# Reading a minibinder's interface with a cytosine-specific methyltransferase

The binder covers a surface where hydrophobic side chains from the target's strands lie beside a helix, bordered by loops bearing charged residues. The target is a cytosine-specific methyltransferase from Cyanophyceae, and the binder is a 69-residue minibinder with two helices joined by a loop. All structures and binding changes described here are computational predictions, not laboratory observations.

Target sequence: MELTAGMLFAGGGGCSEGAITAGYKPIWAVENNPYAAAVYRKRFPTTQLIEQDIARLTDEFIRNLYSVDIVIGGSPCPDFSLAGKRAGIEGTRGQLFFEFVRCLQIIQPPAFLWEQVSAVLSSGKGLDFIKILDAFAEVGYVGSWQVRNGKRHVPQNRERLFCVGIHRRYSGDNTKSRKENFTGNI

Starting binder: LEKEKRREQRKIMREFQRKMRKAHKEHDKLGDKVSRQQVMIDIIKIIREAKIKIKKAQAEYERKKAAAQ

Predicted starting complex, target first:
């Protein structure tokens, strides 16, 4: 049984390669950067590459994408980086997060994986991450998050946060509060 | 029955969370020796295992529902 993946913010295909290694077939991918898209097409010629800004994809277009078993998304820095705009979730980079959530709401995949810089935990004095988890819960997901290599106090290294969601129709129980929807490990 | 399916789903979710915690502990122990891509691969494999079990449990439920007509 071959499970399928949809890729958001696909870049040059690192996450798609990881998905293949993990036993998923990427069947569609969205990437706006023309240089990354050119690399992606060469690496994954059978994957439908949608070279477009996710914000310009209509709800109807997204609704007509092939159904997938997982949606995987994550940008290379600097969506929440301190070196970026420092606008947090309210800025242009935070808007890309809400485009990811819009896709989840429309597609309703059984699972998602969202990858981000760990700086998201402190963005907006911690309130941004709460809004992020609330958004995932609101569109129907429960799951967990963890920080890669949480022992880091080295200023020049930033670690990644991985957030995994499973659609609550598969969870087997009621969700009580948004803290209980997602559990964390640092 | 629906109740039996939900109980099986909760079992699958508990196992999923246990494996996620175990993977986190192992990745934290390895630190910089494990790549970001390998962490992602490990997590996606755990999700895949859970998805296969969920599909199996759903197929069993549908078979029992049909037999109980």
């Amino acid at each position: 049984m071959e499970l399928t993946a949809g890729m958001l913010f696909a870049g040059g295909g690192g996450c798609s390669e990881g998905a293949i290694t993990a036993g998923y077939k990427p069947i569609w991918a969205v990437e706006n950067n023309p240089y990354a898209a050119a690399v992606y097409r060469k690496r994954f010629p059978t994957t439908q590459l949608i070279e477009q800004d996710i914000a310009r994809l209509t709800d109807e277009f997204i609704r007509n994408l092939y159904s997938v078993d997982i949606v995987i998304g994550g940008s290379p820095c600097p969506d929440f980086s301190l070196a970026g705009k420092r606008a947090g979730i309210e800025g242009t980079r935070g808007q890309l997060f809400f485009e990811f959530v819009r896709c989840l709401q429309i597609i309703q995949p059984p699972a998602f994986l969202w990858e981000q810089v760990s700086a998201v935990l402190s963005s907006g004095k911690g309130l941004d991450f709460i809004k992020i988890l609330d958004a995932f819960a609101e569109v129907g997901y429960v799951g967990s998050w963890q920080v890669r290599n949480g022992k880091r106090h080295v200023p020049q290294n930033r670690e990644r946060l991985f957030c995994v969601g499973i659609h609550r129709r598969y969870s087997g129980d009621n969700t009580k509060s948004r803290k209980e929807n997602f559990t964390g490990n640092i | 029955l629906e109740k039996e399916k939900r109980r099986e789903q909760r079992k699958i979710m508990r196992e999923f969370q246990r494996k996620m915690r175990k993977a986190h502990k192992e990745h934290d122990k390895l630190g910089d020796k494990v790549s970001r891509q390998q962490v992602m691969i490990d997590i996606i494999k755990i999700i895949r295992e859970a998805k296969i079990k969920i599909k199996k449990a759903q197929a069993e439920y549908e078979r029992k529902k049909a037999a109980a007509q």

Each candidate is compared with the parent sequence, meaning the best design up to that point. Edits always refer to the binder.

## 1. Candidate F16Y

Predicted engagement of the target wanes sharply with F16Y. In the parent sequence, Phe16 of the first helix rests against the target's Val164 and Ile166. The variant cannot be placed reliably, but a plausible cost is burying tyrosine's hydroxyl against side chains that cannot hydrogen-bond to it.

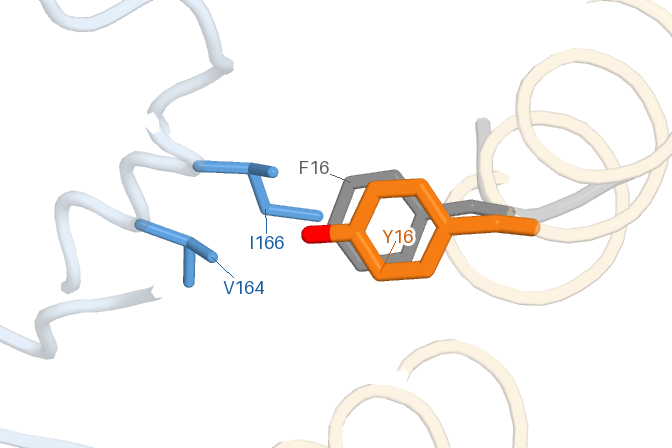
F16Y beside target Val164 and Ile166, with the old side chain in gray, the new one in orange and target residues in blue. Here and below, any dashes link polar atoms that lie close in one sampled model; the text follows the consensus of the predictions, so the two can differ.

## 2. Candidate G31T

With G31T, predicted affinity is greatly diminished. Gly31, in the binder's loop, only grazes target Arg148 and Asn149, and the variant has no dependable bound structure. Those light contacts explain little; the loop may need a backbone conformation that glycine adopts more easily than threonine.

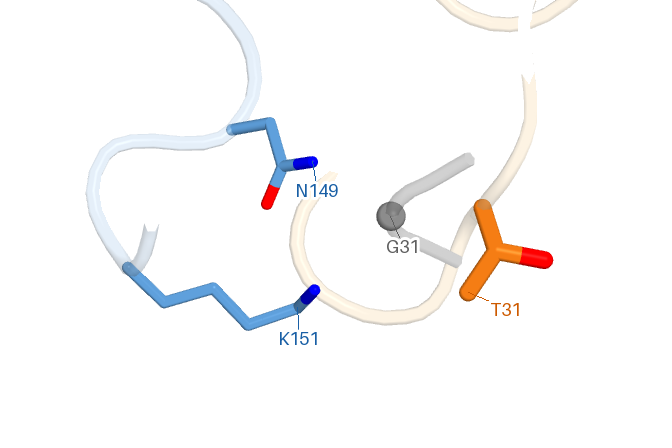
G31T laid onto the parent sequence's pose, near target Asn149 and Lys151.

## 3. Candidate G31E with K45L

By the model's reckoning, G31E with K45L makes a far weaker binder. The pair replaces the loop glycine along with Lys45, which leans on target Ala22 from the second helix. No trustworthy pose emerges. The result fits a need for glycine, although either edit could be responsible.

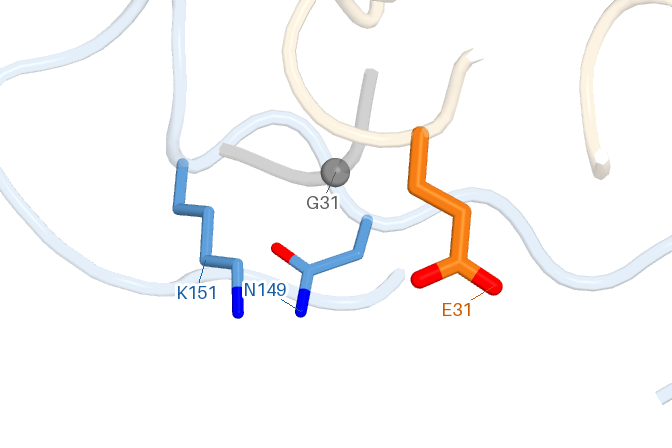
G31E near target Asn149 and Lys151.

## 4. Candidate D32K with I43R

If D32K and I43R are applied, binding is expected to drop steeply. The binder's loop residue Asp32 forms a salt bridge with target Arg152, while Ile43 on its second helix meets target Phe162. The variant's placement is uncertain. Reversing one charge and putting another into a hydrophobic contact could both hurt, and their effects cannot be separated.

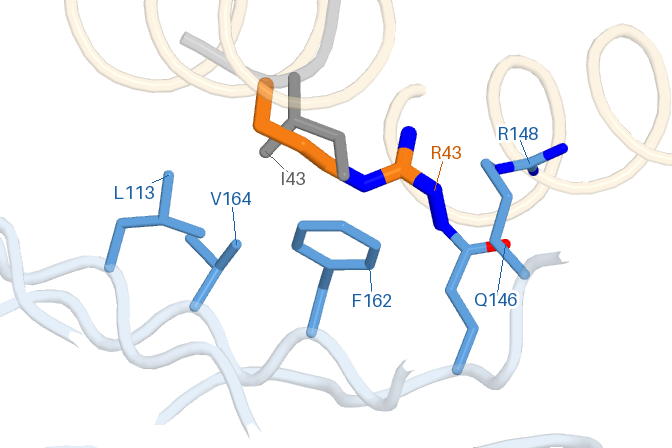
I43R among target Leu113, Gln146, Arg148, Phe162 and Val164.

## 5. Candidate R10E

Modelled engagement wanes with R10E. Arg10, on the binder's first helix, touches target Gly172 and Asp173 and hydrogen-bonds to the Gly172 backbone. Glutamate keeps only the packing against Gly172. Losing the hydrogen bond, and bringing a negative charge near Asp173, probably accounts for the decline.

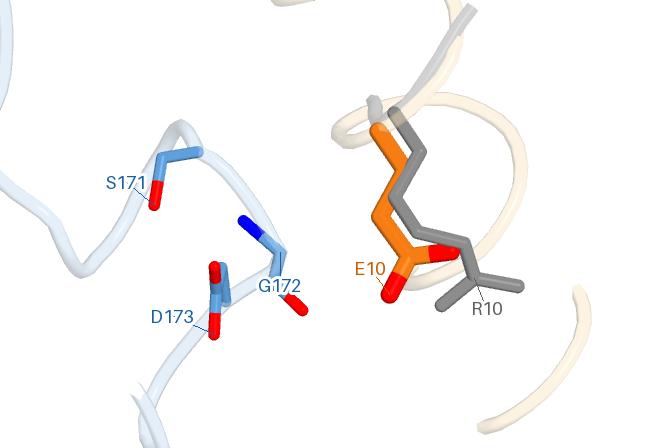
R10E beside target Ser171, Gly172 and Asp173.

## 6. Candidate R36D

With R36D, predicted affinity improves over the parent sequence. Arg36, on the binder's second helix, forms a salt bridge with target Glu115 but also presses against the like-charged target Arg160. Aspartate pairs with target Arg148 instead, and binder Gly31 gains a backbone hydrogen bond to that same arginine. This arginine-rich patch appears to suit an acid, so an existing salt bridge should be weighed against the charges around it. R36D is carried forward.

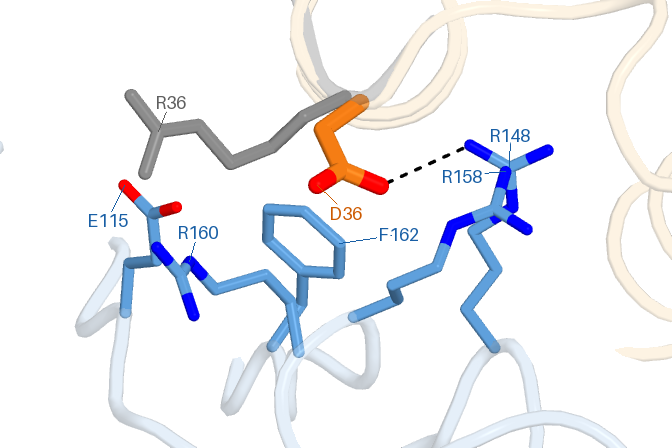
R36D among target Glu115, Arg148, Arg158, Arg160 and Phe162.

## 7. Candidate R10Y

The model rates the R10Y variant a weaker binder than the new parent sequence. Tyrosine still touches target Gly172 but lacks arginine's hydrogen bond to its backbone. Binder Gln9 also lets go of Gly172, and binder His24 stops packing against target Ile186. Both replacements at position 10 lose the same bond, suggesting that arginine's reach and donor groups matter.

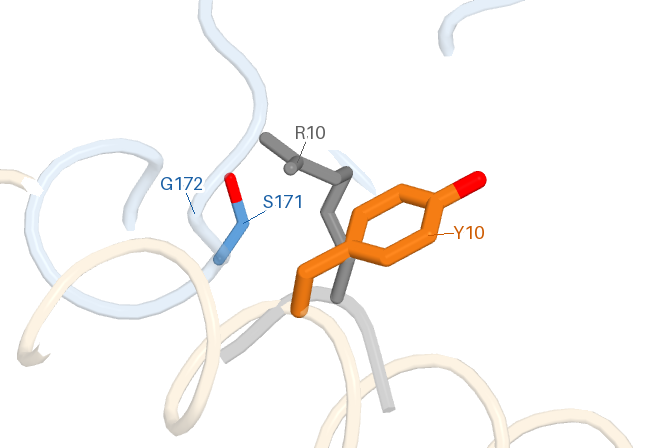
R10Y beside target Ser171 and Gly172.

## 8. Candidate M13F

If M13F is applied, computed binding stays about flat. On the first helix, phenylalanine retains methionine's contacts with target Ile166 and Ser171 and adds Val142. Binder His24 gains a hydrogen bond to target Gln146, but binder Gln9 loses its bonds to the backbone of target Arg169 and Gly172. Gains and losses may cancel, and Met13 stays.

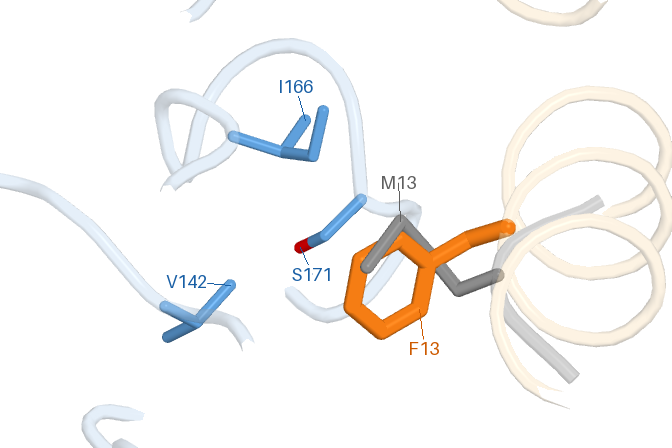
M13F against target Val142, Ile166 and Ser171.

## 9. Candidate Q17T with D32I

Predicted engagement falls markedly with Q17T and D32I. Gln17, on the binder's first helix, hydrogen-bonds to target Ser144, Thr183 and the Gly143 backbone; the shorter threonine finds no lasting partner. Binder Asp32 has no persistent contact in this parent sequence, and isoleucine merely brushes target Arg152 and His153. Binder Arg48 also loses a backbone hydrogen bond to target Tyr24. The missing glutamine network is a likely contributor, though neither edit is tested alone.

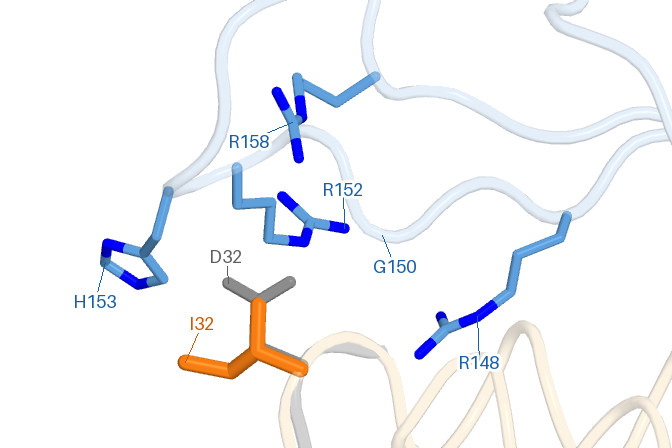
D32I near target Arg148, Arg152 and His153.

## 10. Candidate I44L

With I44L, predicted affinity improves greatly. Ile44, on the binder's second helix, sits against target Ala22, Tyr24 and Leu113. Leucine keeps these neighbours, reaches Ala19 and Ile72 as well, and adds a backbone hydrogen bond to Tyr24. The side chains are isomers, so the benefit probably comes from shape: branching farther from the backbone seems to fit this hydrophobic pocket better. I44L joins the parent sequence.

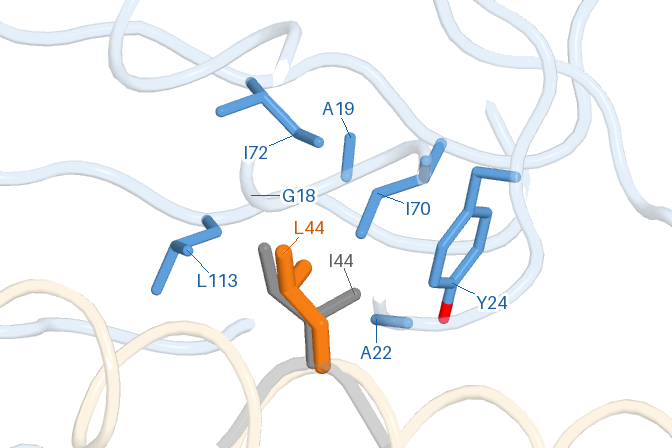
I44L among target Ala19, Ala22, Tyr24, Ile72 and Leu113.

## 11. Candidate S35E with L44M

By the model's reckoning, S35E with L44M gives a weaker binder. Loop position 35 only skims target Arg148 with either side chain. Met44 keeps most of leucine's contacts but trades target Ile72 for Gly18. Packing also disappears between binder Met40 and target Gly18, and between binder His24 and target Ile186. Methionine may fill the pocket less well, though S35E could contribute.

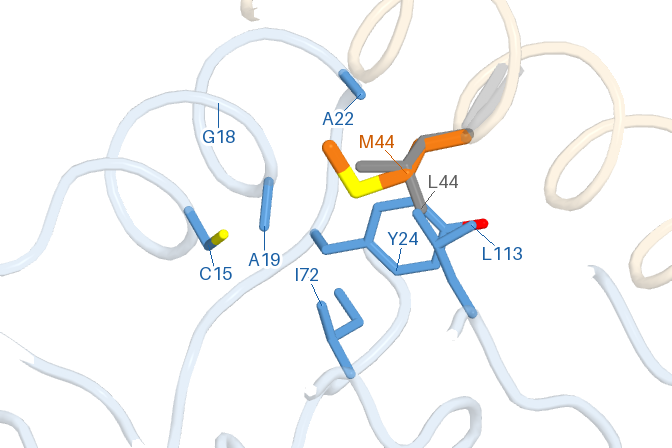
L44M among target Gly18, Ala19, Ala22, Tyr24, Ile72 and Leu113.

## 12. Candidate R48Y

Applying R48Y leaves expected binding about level. From the second helix, both side chains lie against target Leu3, Gly23 and Tyr24, and hydrogen bonds to target Met1 and Tyr24 persist. Binder Ile52 gains contact with Leu3, without evident benefit. Positive charge seems dispensable here, but the parent sequence keeps Arg48.

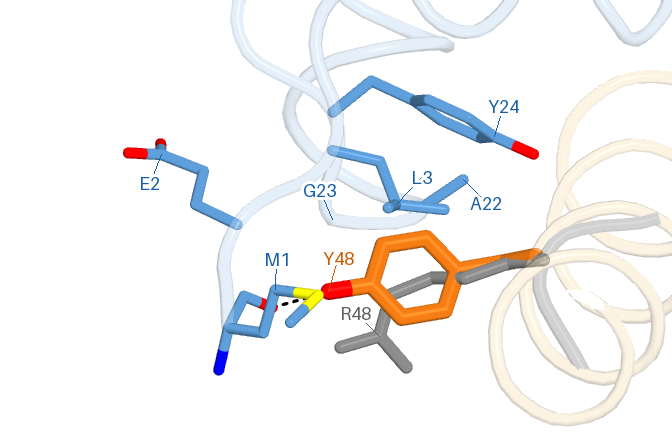
R48Y beside target Met1, Leu3, Gly23 and Tyr24.

## 13. Candidate M13V with K45S

Modelled engagement wanes severely with M13V and K45S. Binder Val13 keeps methionine's contact with target Ser171 but loses Ile166, and Ser45 scarcely reaches target Ala22, where lysine rests. Binder Gln17 loses its bond to target Gly143 and binder His24 its packing against target Ile186, although binder Asp32 regains its salt bridge to target Arg152. Shortening both side chains plausibly leaves the interface underpacked.

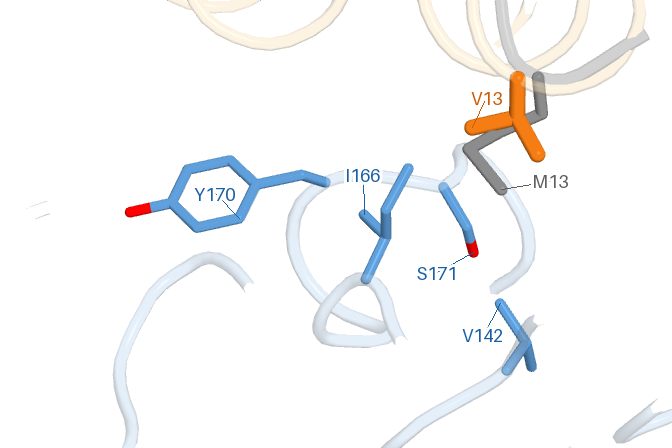
M13V near target Val142, Ile166, Tyr170 and Ser171.

## 14. Candidate Q9W with I43Y

With Q9W and I43Y, predicted affinity is diminished. On the binder's first helix, Trp9 keeps contact with target Tyr170 but gives up glutamine's packing and hydrogen bond at Gly172. Binder Tyr43 meets target Gln146 and Phe162, as isoleucine does. Binder His24 gains a hydrogen bond to target Asn185 while losing packing against Ile186. Neither larger side chain finds a new partner, and the cost cannot be assigned to one edit.

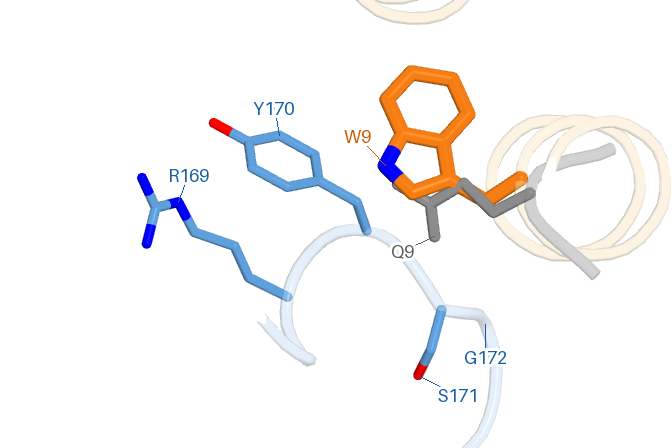
Q9W beside target Arg169, Tyr170, Ser171 and Gly172.

## 15. Candidate D28S with K51L

The model judges the variant with D28S and K51L a stronger binder. On the binder's first helix, Ser28 hydrogen-bonds to target Asn149, which aspartate hardly touches. On the second, Leu51 gives up lysine's salt bridge to target Asp69, still packs against Leu3, Asp69 and Pro110, and adds Ala111. Elsewhere, binder Gln17 bonds to target Ser144, binder Asp32 pairs with target Arg152, and binder Ile43 reaches target Leu113. These gains seem to outweigh the lost salt bridge, though each edit's share is unknown. Both are carried forward.

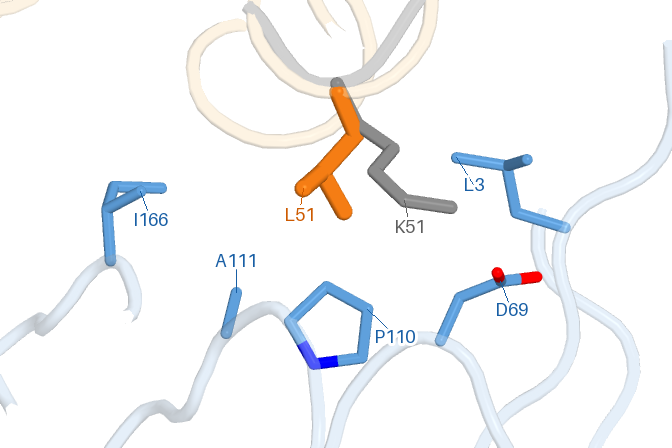
K51L among target Leu3, Asp69, Pro110 and Ala111.

## The resulting design

The best design of the series combines D28S, R36D, I44L and K51L. It is predicted to bind far better than the starting binder, and its interface is modelled with confidence.

Final binder: LEKEKRREQRKIMREFQRKMRKAHKEHSKLGDKVSDQQVMIDILKIIREALIKIKKAQAEYERKKAAAQ

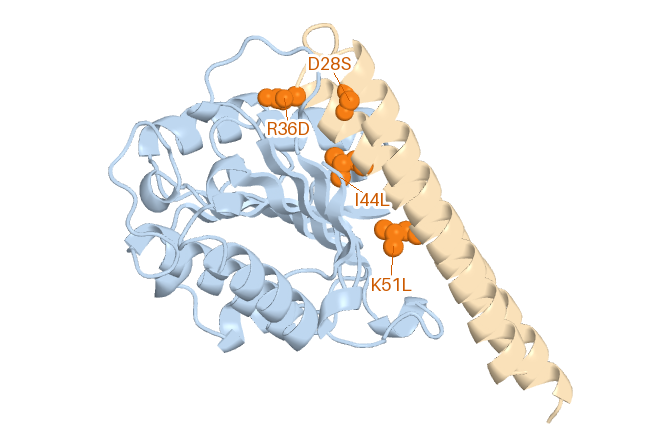
The final complex, with the target in pale blue, the binder in pale orange and side chains that differ from the start as orange spheres.

## What this target wants from a binder

The predictions favor a closely fitted hydrophobic core. Leucine at binder position 44 suits the pocket around target Tyr24, Ile72 and Leu113, flanked by binder Met40, Ile43 and Ile47. On the first helix, they favor Phe16 and a sizeable nonpolar residue, methionine or phenylalanine, at position 13.

Around that core, they favor aspartate at binder position 36 facing the target's arginines, glycine at 31, and the hydrogen-bonding side chains of Gln9, Arg10 and Gln17. Ser28 and Leu51 are favored as a pair, and position 48 accepts arginine or tyrosine.

The predictions argue against adding a hydroxyl to binder Phe16 or replacing Gly31 or Arg10. With less certainty, because the edits come in pairs, they also disfavor shorter side chains at positions 13, 17 and 45, replacing Asp32, and arginine or tyrosine at 43.